# Designing a nanobody against a DUF4265 domain protein

The target was a DUF4265 domain-containing protein from Actinomycetes.

Target sequence: MGLTKIRFHLEVDEDGWPPAESEGLWAEPLGDGRFRVDNTPWFVRGISAEDTVKAAPGADGVLWFMETLERSGHQTIRVIPRTDGPLNGDQQLVLDAFAPLGVAGEGFSQALRIVALDIDRDADLAAVKKLCIDGEADGRWHYEEGSVTSEWLAI

Starting nanobody, numbered sequentially along the chain: DVQLVESGGGLVQAGGSLRLSCAASGFTVGKSPVYWGRQAPGKGREWVSDIFYHLNEKYYASSVKGRFTISRDNAKNTLYLQMNNLKPEDTALYYCVKEVYEDGEISLVWGQGTQVTVSS

Backbone model:
Amino acid sequence: MGLTKIRFHLEVDEDGWPPAESEGLWAEPLGDGRFRVDNTPWFVRGISAEDTVKAAPGADGVLWFMETLERSGHQTIRVIPRTDGPLNGDQQLVLDAFAPLGVAGEGFSQALRIVALDIDRDADLAAVKKLCIDGEADGRWHYEEGSVTSEWLAI
Amino acid sequence: DVQLVESGGGLVQAGGSLRLSCAASGFTVGKSPVYWGRQAPGKGREWVSDIFYHLNEKYYASSVKGRFTISRDNAKNTLYLQMNNLKPEDTALYYCVKEVYEDGEISLVWGQGTQVTVSS
């Protein structure tokens, strides 16, 4: 077994968002308290797949995130399809829209309808970002930038 | 400690109305991911409606849109489903579900449900 879970604290706002005080991500141990993140966060900000992080056991024996050691260059984008728009809240249609750009993702939650997208280093960032923006403008979805690079921001 | 208690079901003629309640305890309904679902006899569970608390948007399954209205009373910590123009195909056990997120996983807390039977 090569993967372990690292917990990340979440800052829950006055309105209860996000709806959890922590999120667990799978990660590959690299030794000396270092881990490579193996999946894409639903809530955590500033973390992307393949990032190298430092984590240590807390008093509860659970591995807790301490800091990011190295960014992978992946973007984390989260998308929520609108029920009053062309996609009718369908998370699979979000995945279908991004698949031609080589972007992988996973749908999460019936109640939240989040789709987390992992945009790797080799992706056409301009095309991906244009799709995000166009879909928000034409009512397909809301989207947020969970963790993005300077290159993404400059587009 | 999280509990959901549904009420307001019953027998009603087609075209009639019912108002369902889901009283929550152990959490704040207006700050939590809760939805109405139903299960008709011999069928799988079907999501019906929710209020996405983060954006305060109301969502409905296509089969009930225009006939059902979801609402929330934060002071009573209660979610409501006003069901109008009921049809026999709306016959089902109606229940609330809370999603609980831990370690990147979802677990579900269910209410017992309240039976709605629509006769023609």
């Amino acid at each position: 077994m090569g993967l372990t879970k690292i917990r990340f604290h979440l800052e829950v706002d006055e309105d209860g968002w996000p709806p959890a005080e922590s999120e667990g991500l799978w990660a590959e141990p690299l030794g000396d308290g270092r881990f490579r993140v193996d999946n894409t966060p639903w809530f955590v900000r500033g973390i992307s797949a393949e990032d190298t992080v430092k984590a240590a056991p807390g008093a509860d024996g659970v591995l807790w995130f301490m800091e990011t050691l190295e960014r992978s260059g992946h973007q984390t984008i989260r998308v929520i399809p609108r029920t009053d728009g062309p996609l009718n809240g369908d998370q699979q249609l979000v995945l279908d829209a991004f698949a031609p750009l080589g972007v992988a993702g996973e749908g999460f939650s019936q109640a939240l309808r989040i789709v987390a997208l992992d945009i790797d280093r080799d992706a056409d960032l301009a095309a991906v970002k244009k799709l995000c923006i166009d879909g928000e403008a034409d009512g397909r979805w809301h989207y947020e930038e969970g963790s993005v690079t300077s290159e993404w921001l400059a587009i | 400690d999280v509990q959901l208690v549904e009420s307001g079901g019953g027998l009603v003629q087609a075209g009639g109305s019912l108002r369902l309640s889901c009283a929550a305890s152990g959490f704040t309904v207006g700050k939590s991911p809760v939805y109405w679902g139903r299960q008709a006899p011999g069928k799988g569970r079907e999501w019906v409606s929710d209020i996405f608390y983060h954006l305060n948007e109301k969502y409905y399954a296509s089969s009930v849109k225009g006939r059902f209205t979801i609402s929330r009373d934060n002071a009573k910590n209660t979610l409501y489903l006003q069901m109008n123009n009921l049809k026999p195909e709306d016959t089902a056990l109606y229940y609330c579900v809370k999603e609980v997120y831990e370690d990147g996983e979802i677990s579900l807390v269910w209410g017992q449900g309240t039976q709605v039977t629509v006769s023609s």

All structures and binding changes came from a computational model assessing predicted interfaces, and none was measured.

## The CDR1 and CDR2 loops

The first variant changed the nanobody's proline 33 to glutamate, tyrosine 35 to histidine and tyrosine 53 to methionine. The predicted outcome was a large loss of binding. In CDR1, Pro33 had rested on target Pro19, and Tyr35 on target Gln110. In CDR2, Tyr53 had covered target Gly16, Trp17 and Pro19 and hydrogen-bonded to the glycine's backbone. The variant could not be placed reliably, and no single mutation could be blamed. The starting design remained the template, the best design so far, on which the next variant was built.

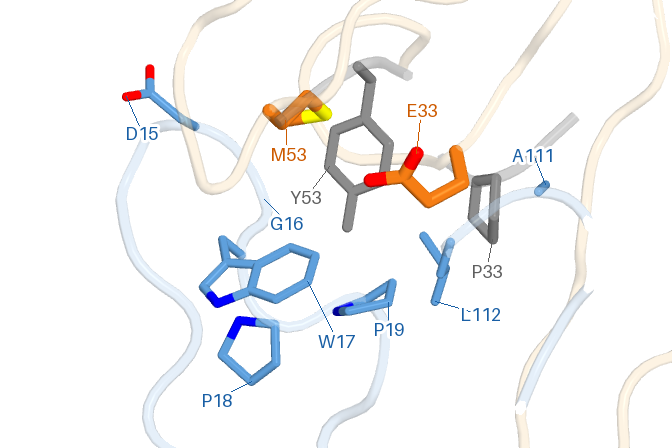
Tyrosine 53 to methionine and proline 33 to glutamate near target Gly16, Trp17 and Pro19, with old side chains gray, new ones orange and target residues blue. Each close-up shows one of several predicted models, with close polar atoms joined by dashes; the description keeps to bonds found in a majority of the models.

Changing histidine 54 to phenylalanine sent predicted binding sharply downward. His54 had lain against target Trp17, whereas the variant had no dependable binding geometry. Although phenylalanine often pairs well with tryptophan, this position may have needed some polarity.

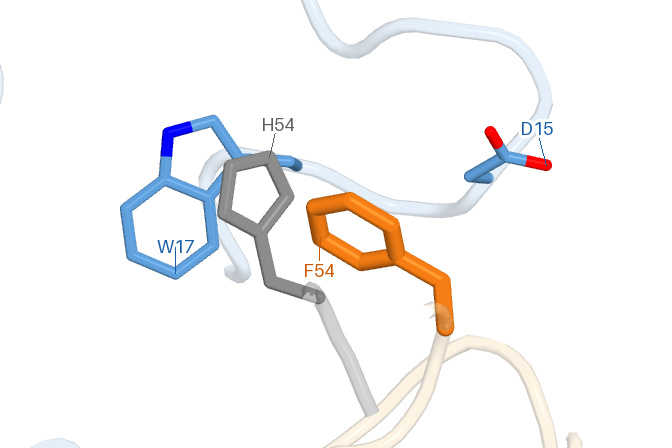
Histidine 54 to phenylalanine, overlaid on the template's pose, beside target Asp15 and Trp17.

Given tyrosine 53 to phenylalanine and leucine 55 to glycine, the model expected greatly diminished binding. The pair removed the hydroxyl of Tyr53, a residue hydrogen-bonded to target Gly16, and the whole side chain that had touched target His142. Glycine might also have loosened the loop, but no trustworthy structure emerged and the two effects could not be separated.

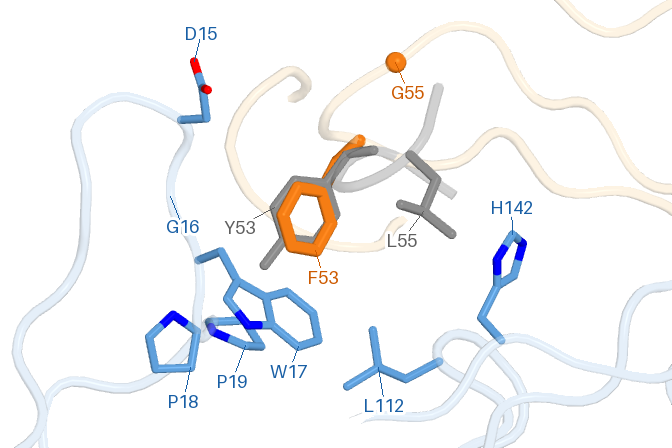
Tyrosine 53 to phenylalanine and leucine 55 to glycine, overlaid on the template's pose, near target Gly16, Trp17 and His142.

## CDR2 together with CDR3

The variant carrying glutamate 57 to glutamine and glutamate 99 to glutamine was predicted to underperform the template by a wide margin. Glu57 had only grazed target His142, but Glu99 in CDR3 had hydrogen-bonded to target Ser109 and the backbone of Gln110 and Ala111. A carboxylate can accept hydrogen bonds on both oxygens, which suits such a loop, and glutamine replaces one oxygen with a donor. That made position 99 the likelier cause, although the variant's own contacts were uncertain.

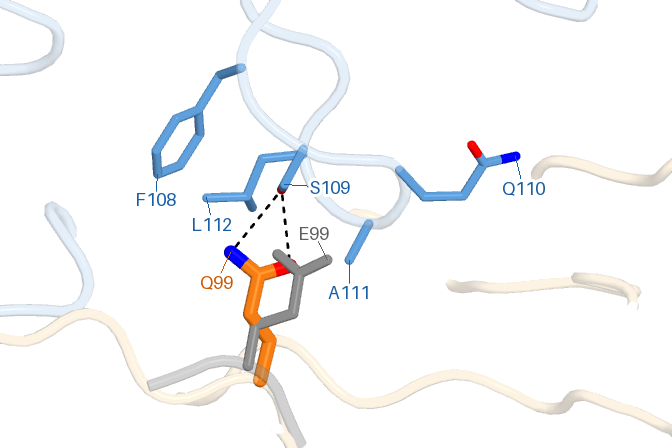
Glutamate 99 to glutamine beside target Ser109, Gln110 and Ala111.

With phenylalanine 52 to asparagine, histidine 54 to tyrosine and tyrosine 101 to phenylalanine in place, the modelled binder appeared to underperform the template. It also sat differently on the target. Phe52 had packed against target Trp17, Ile80 and Leu112, whereas Asn52 merely brushed target Gln110, and Tyr54 found no lasting partner. Tyr101 had contacted target Pro19, Phe43, Phe108 and Leu112 and hydrogen-bonded to Ser109, while Phe101 met target Ala111 and Leu112. The shift obscured what each mutation contributed.

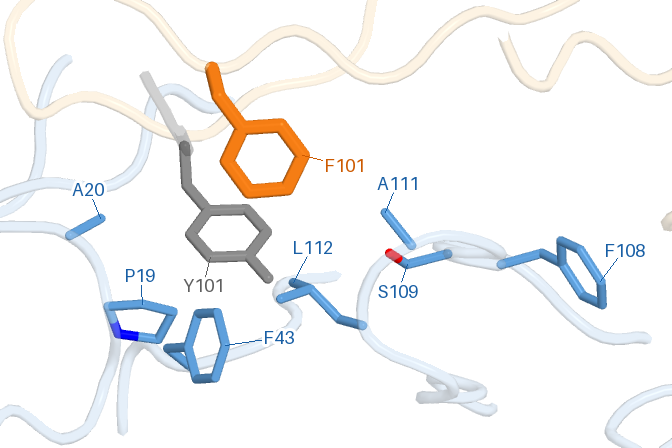
Tyrosine 101 to phenylalanine with target Pro19, Phe43, Phe108, Ala111 and Leu112.

Together, tyrosine 53 to arginine, leucine 55 to threonine and glutamate 99 to glutamine seemed to leave computed affinity far lower. No convincing complex was found. The mutations altered the residues facing target Trp17, His142 and the Ser109 loop all at once, so any of these sites could have accounted for the loss.

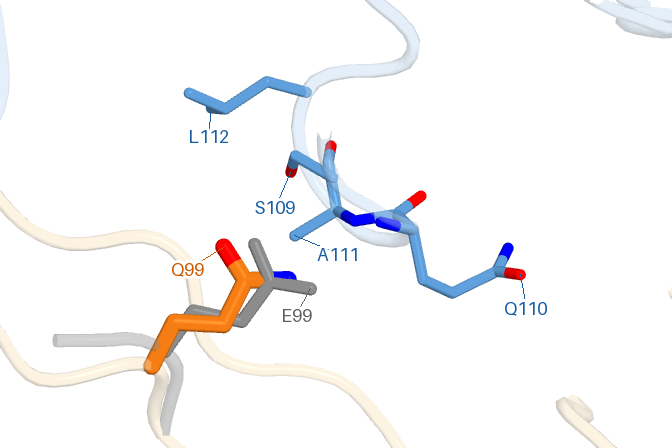
Glutamate 99 to glutamine, overlaid on the template's pose, beside target Ser109 through Leu112.

## Position 55 and target His142

For leucine 55 to phenylalanine, the predicted outcome was a gain in binding. Leu55 had packed against target His142 alone, while Phe55 reached target Ile80 as well, so the broader ring probably covered this surface more fully. Nearby, binder Glu57 gained a salt bridge to target Arg82, though it also approached the like charge of target Asp84. This variant became the template.

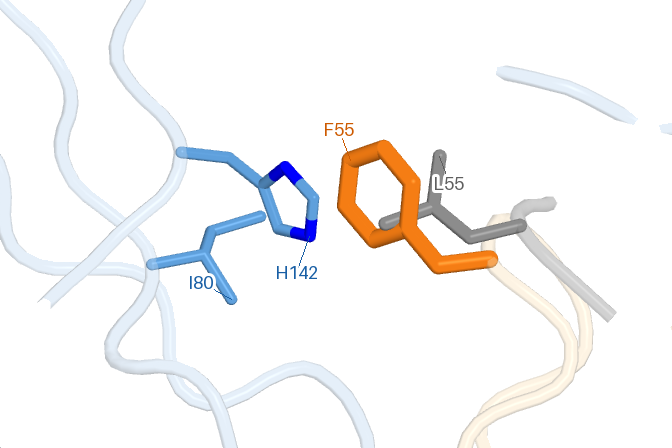
Leucine 55 to phenylalanine beside target Ile80 and His142.

## CDR3 and the target loop around Ser109

Combining tyrosine 53 to leucine, phenylalanine 55 to tyrosine and glutamate 99 to histidine moved predicted binding steeply downward. The variant lacked the ring that had lain on target Gly16 and Trp17, added a hydroxyl to the ring facing target Ile80, and gave up the carboxylate at the target's Ser109 loop. Its placement was too uncertain to show which mattered most.

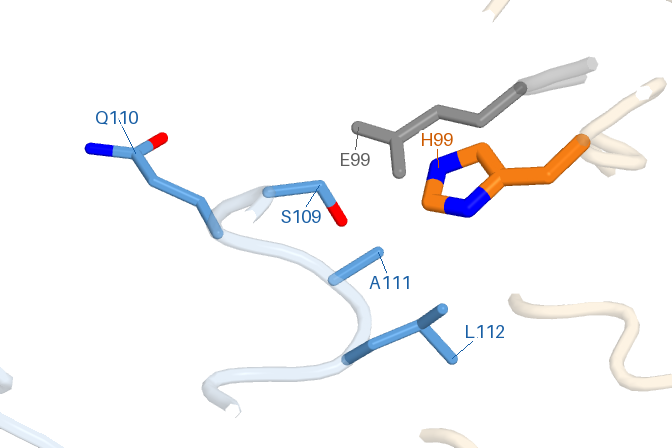
Glutamate 99 to histidine beside target Ser109, Gln110 and Ala111.

Given tyrosine 59 to serine and glutamate 99 to tryptophan, the model expected much weaker binding. Ser59 kept the contact with target Thr83 but lost that with Arg113. Trp99 lay against target Phe108, Ala111 and Leu112 without the hydrogen bonds of Glu99. Elsewhere, binder Tyr35 left target Gln110, and binder Tyr101 exchanged target Pro19 and Leu112 for Ala20 and Glu23. The new nonpolar packing apparently did not repay these losses.

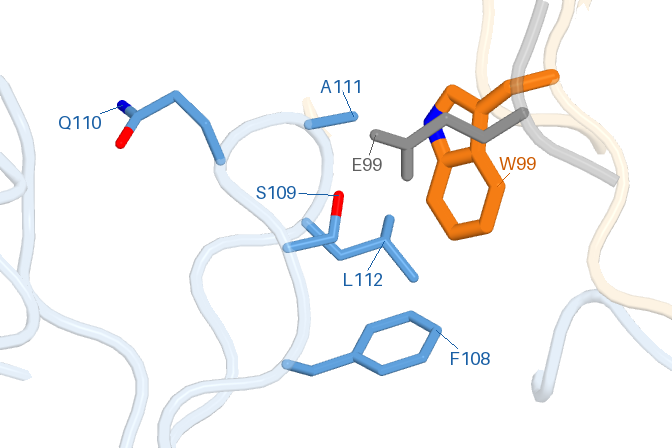
Glutamate 99 to tryptophan with target Phe108 through Leu112.

The tyrosine 101 to arginine variant fell far short of the template in predicted binding. Tyr101 had nestled among target Pro19, Phe43, Phe108 and Leu112, with a hydrogen bond to Ser109. The model found no reliable fit for the variant, plausibly because a flexible, charged side chain was ill suited to this hydrophobic cluster.

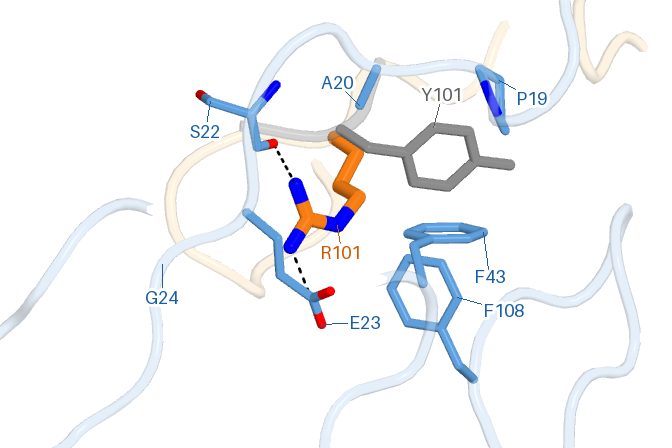
Tyrosine 101 to arginine near target Pro19, Phe43 and Phe108.

With aspartate 50 to alanine and glutamate 99 to aspartate in place, the binder was predicted to lag far behind the template. Alanine could not keep the salt bridge from Asp50 to target Arg113. Asp99 retained its charge but, one methylene shorter, may not have reached the target's Ser109 loop. Without a credible pose, neither explanation could be confirmed.

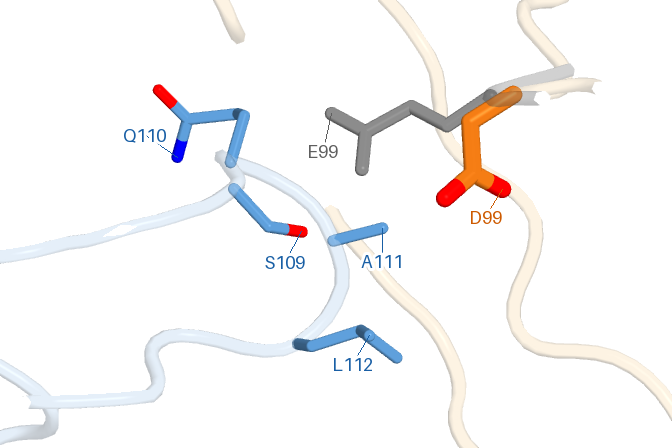
Glutamate 99 to aspartate, overlaid on the template's pose, near target Ser109, Gln110 and Ala111.

## CDR2 against target Trp17 and Ile80

Changing phenylalanine 52 to tryptophan seemed to leave modelled affinity much lower. Phe52 had fitted among target Trp17, Ile80 and Leu112. The variant had no well-defined placement, and its larger indole may have crowded that space.

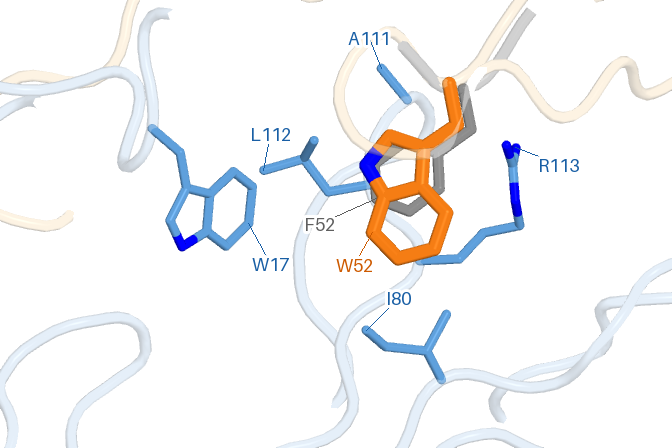
Phenylalanine 52 to tryptophan among target Trp17, Ile80 and Leu112.

The computed outcome of phenylalanine 52 to asparagine with histidine 54 to lysine was a gain in binding. Asn52 gave up the ring's packing and only skimmed target Ile80, Ala111, Leu112 and Arg113. Lys54 lay against target Trp17, as histidine had, and binder Tyr53 gained a contact with target Leu112. Lysine can offer an indole both its aliphatic chain and its positive charge, but the contacts did not clearly explain the gain. Asn52 had also appeared in an earlier, weaker variant, so its effect may have depended on its neighbors. Both mutations entered the template.

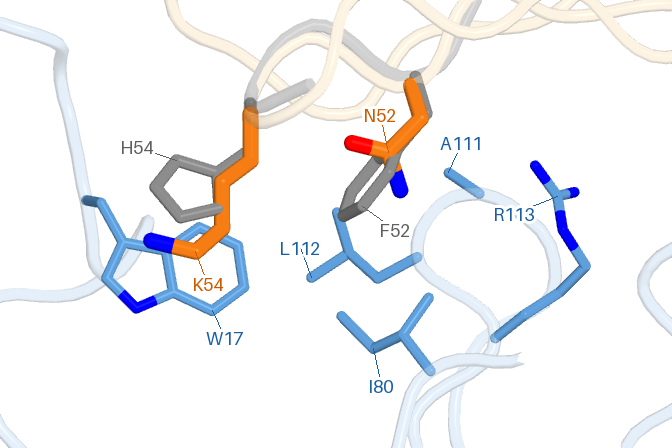
Phenylalanine 52 to asparagine and histidine 54 to lysine near target Trp17, Ile80 and Leu112.

Reverting phenylalanine 55 to leucine drove predicted binding far downward. The ring that had spanned target Ile80 and His142 was gone, and the binder could no longer be positioned with confidence. Leucine had served in the starting design, so Phe55 may have mattered more once Phe52 no longer covered target Ile80.

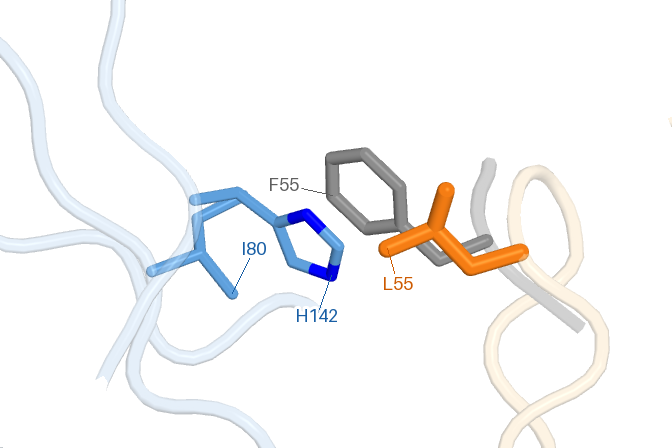
Phenylalanine 55 to leucine, overlaid on the template's pose, beside target Ile80 and His142.

Given tyrosine 53 to phenylalanine, valine 100 to phenylalanine and isoleucine 106 to valine, the model expected improved binding. Phe53 stayed on target Gly16 and Trp17, lost the backbone hydrogen bond and traded target Leu112 for Pro19. Position 100 made no consistent target contact before or after, and Val106 kept the packing against target Phe108 and Ser109. Binder Glu99 and Asp103 lost packing with target Ser109 and Lys5, respectively. These contacts did not account for the gain, and no one mutation could be credited, but the hydroxyl of Tyr53 appeared dispensable here. All three mutations were kept.

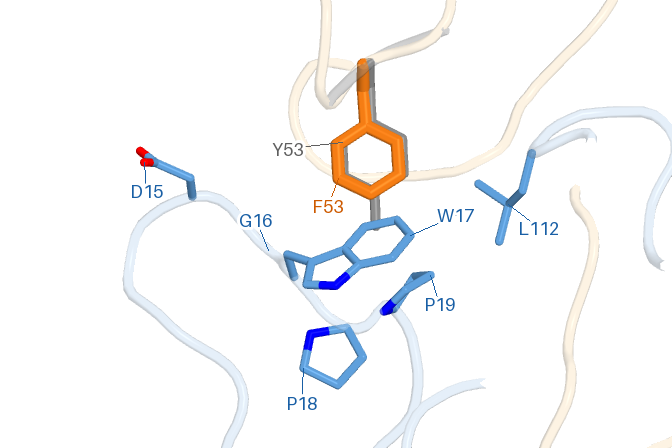
Tyrosine 53 to phenylalanine beside target Gly16, Trp17, Pro19 and Leu112.

## The whole interface

That variant was the best overall, with a confidently modelled interface and predicted binding far above that of the start. It carried Asn52, Phe53, Lys54, Phe55, Phe100 and Val106.

Final sequence: DVQLVESGGGLVQAGGSLRLSCAASGFTVGKSPVYWGRQAPGKGREWVSDINFKFNEKYYASSVKGRFTISRDNAKNTLYLQMNNLKPEDTALYYCVKEFYEDGEVSLVWGQGTQVTVSS

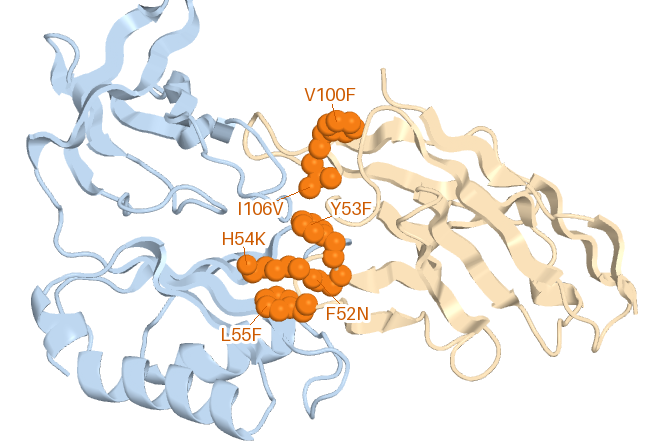
The final complex, with the target pale blue, the binder pale orange and side chains that differ from the start as orange spheres.

The predictions favored aromatic rings at three binder positions: 53 against target Gly16, Trp17 and Pro19; 55 against target Ile80 and His142; and 101 in the target's hydrophobic cluster around Phe43 and Phe108. Phe55 had the clearest support, from single mutations in both directions. With it present, a small polar Asn52 paired with Lys54 was preferred to the original residues.

Every favored design also kept binder Glu99 for hydrogen bonds to the target's Ser109 loop, and every variant replacing it fared much worse, although it was never mutated alone. In the final model, binder Asp50, Glu57 and Asp103 formed salt bridges with target Arg113, Arg82 and Arg7, respectively, suggesting that acidic side chains suited these positions. The predictions argued most directly against tryptophan at binder position 52, phenylalanine at 54, a return to leucine at 55 and arginine at 101.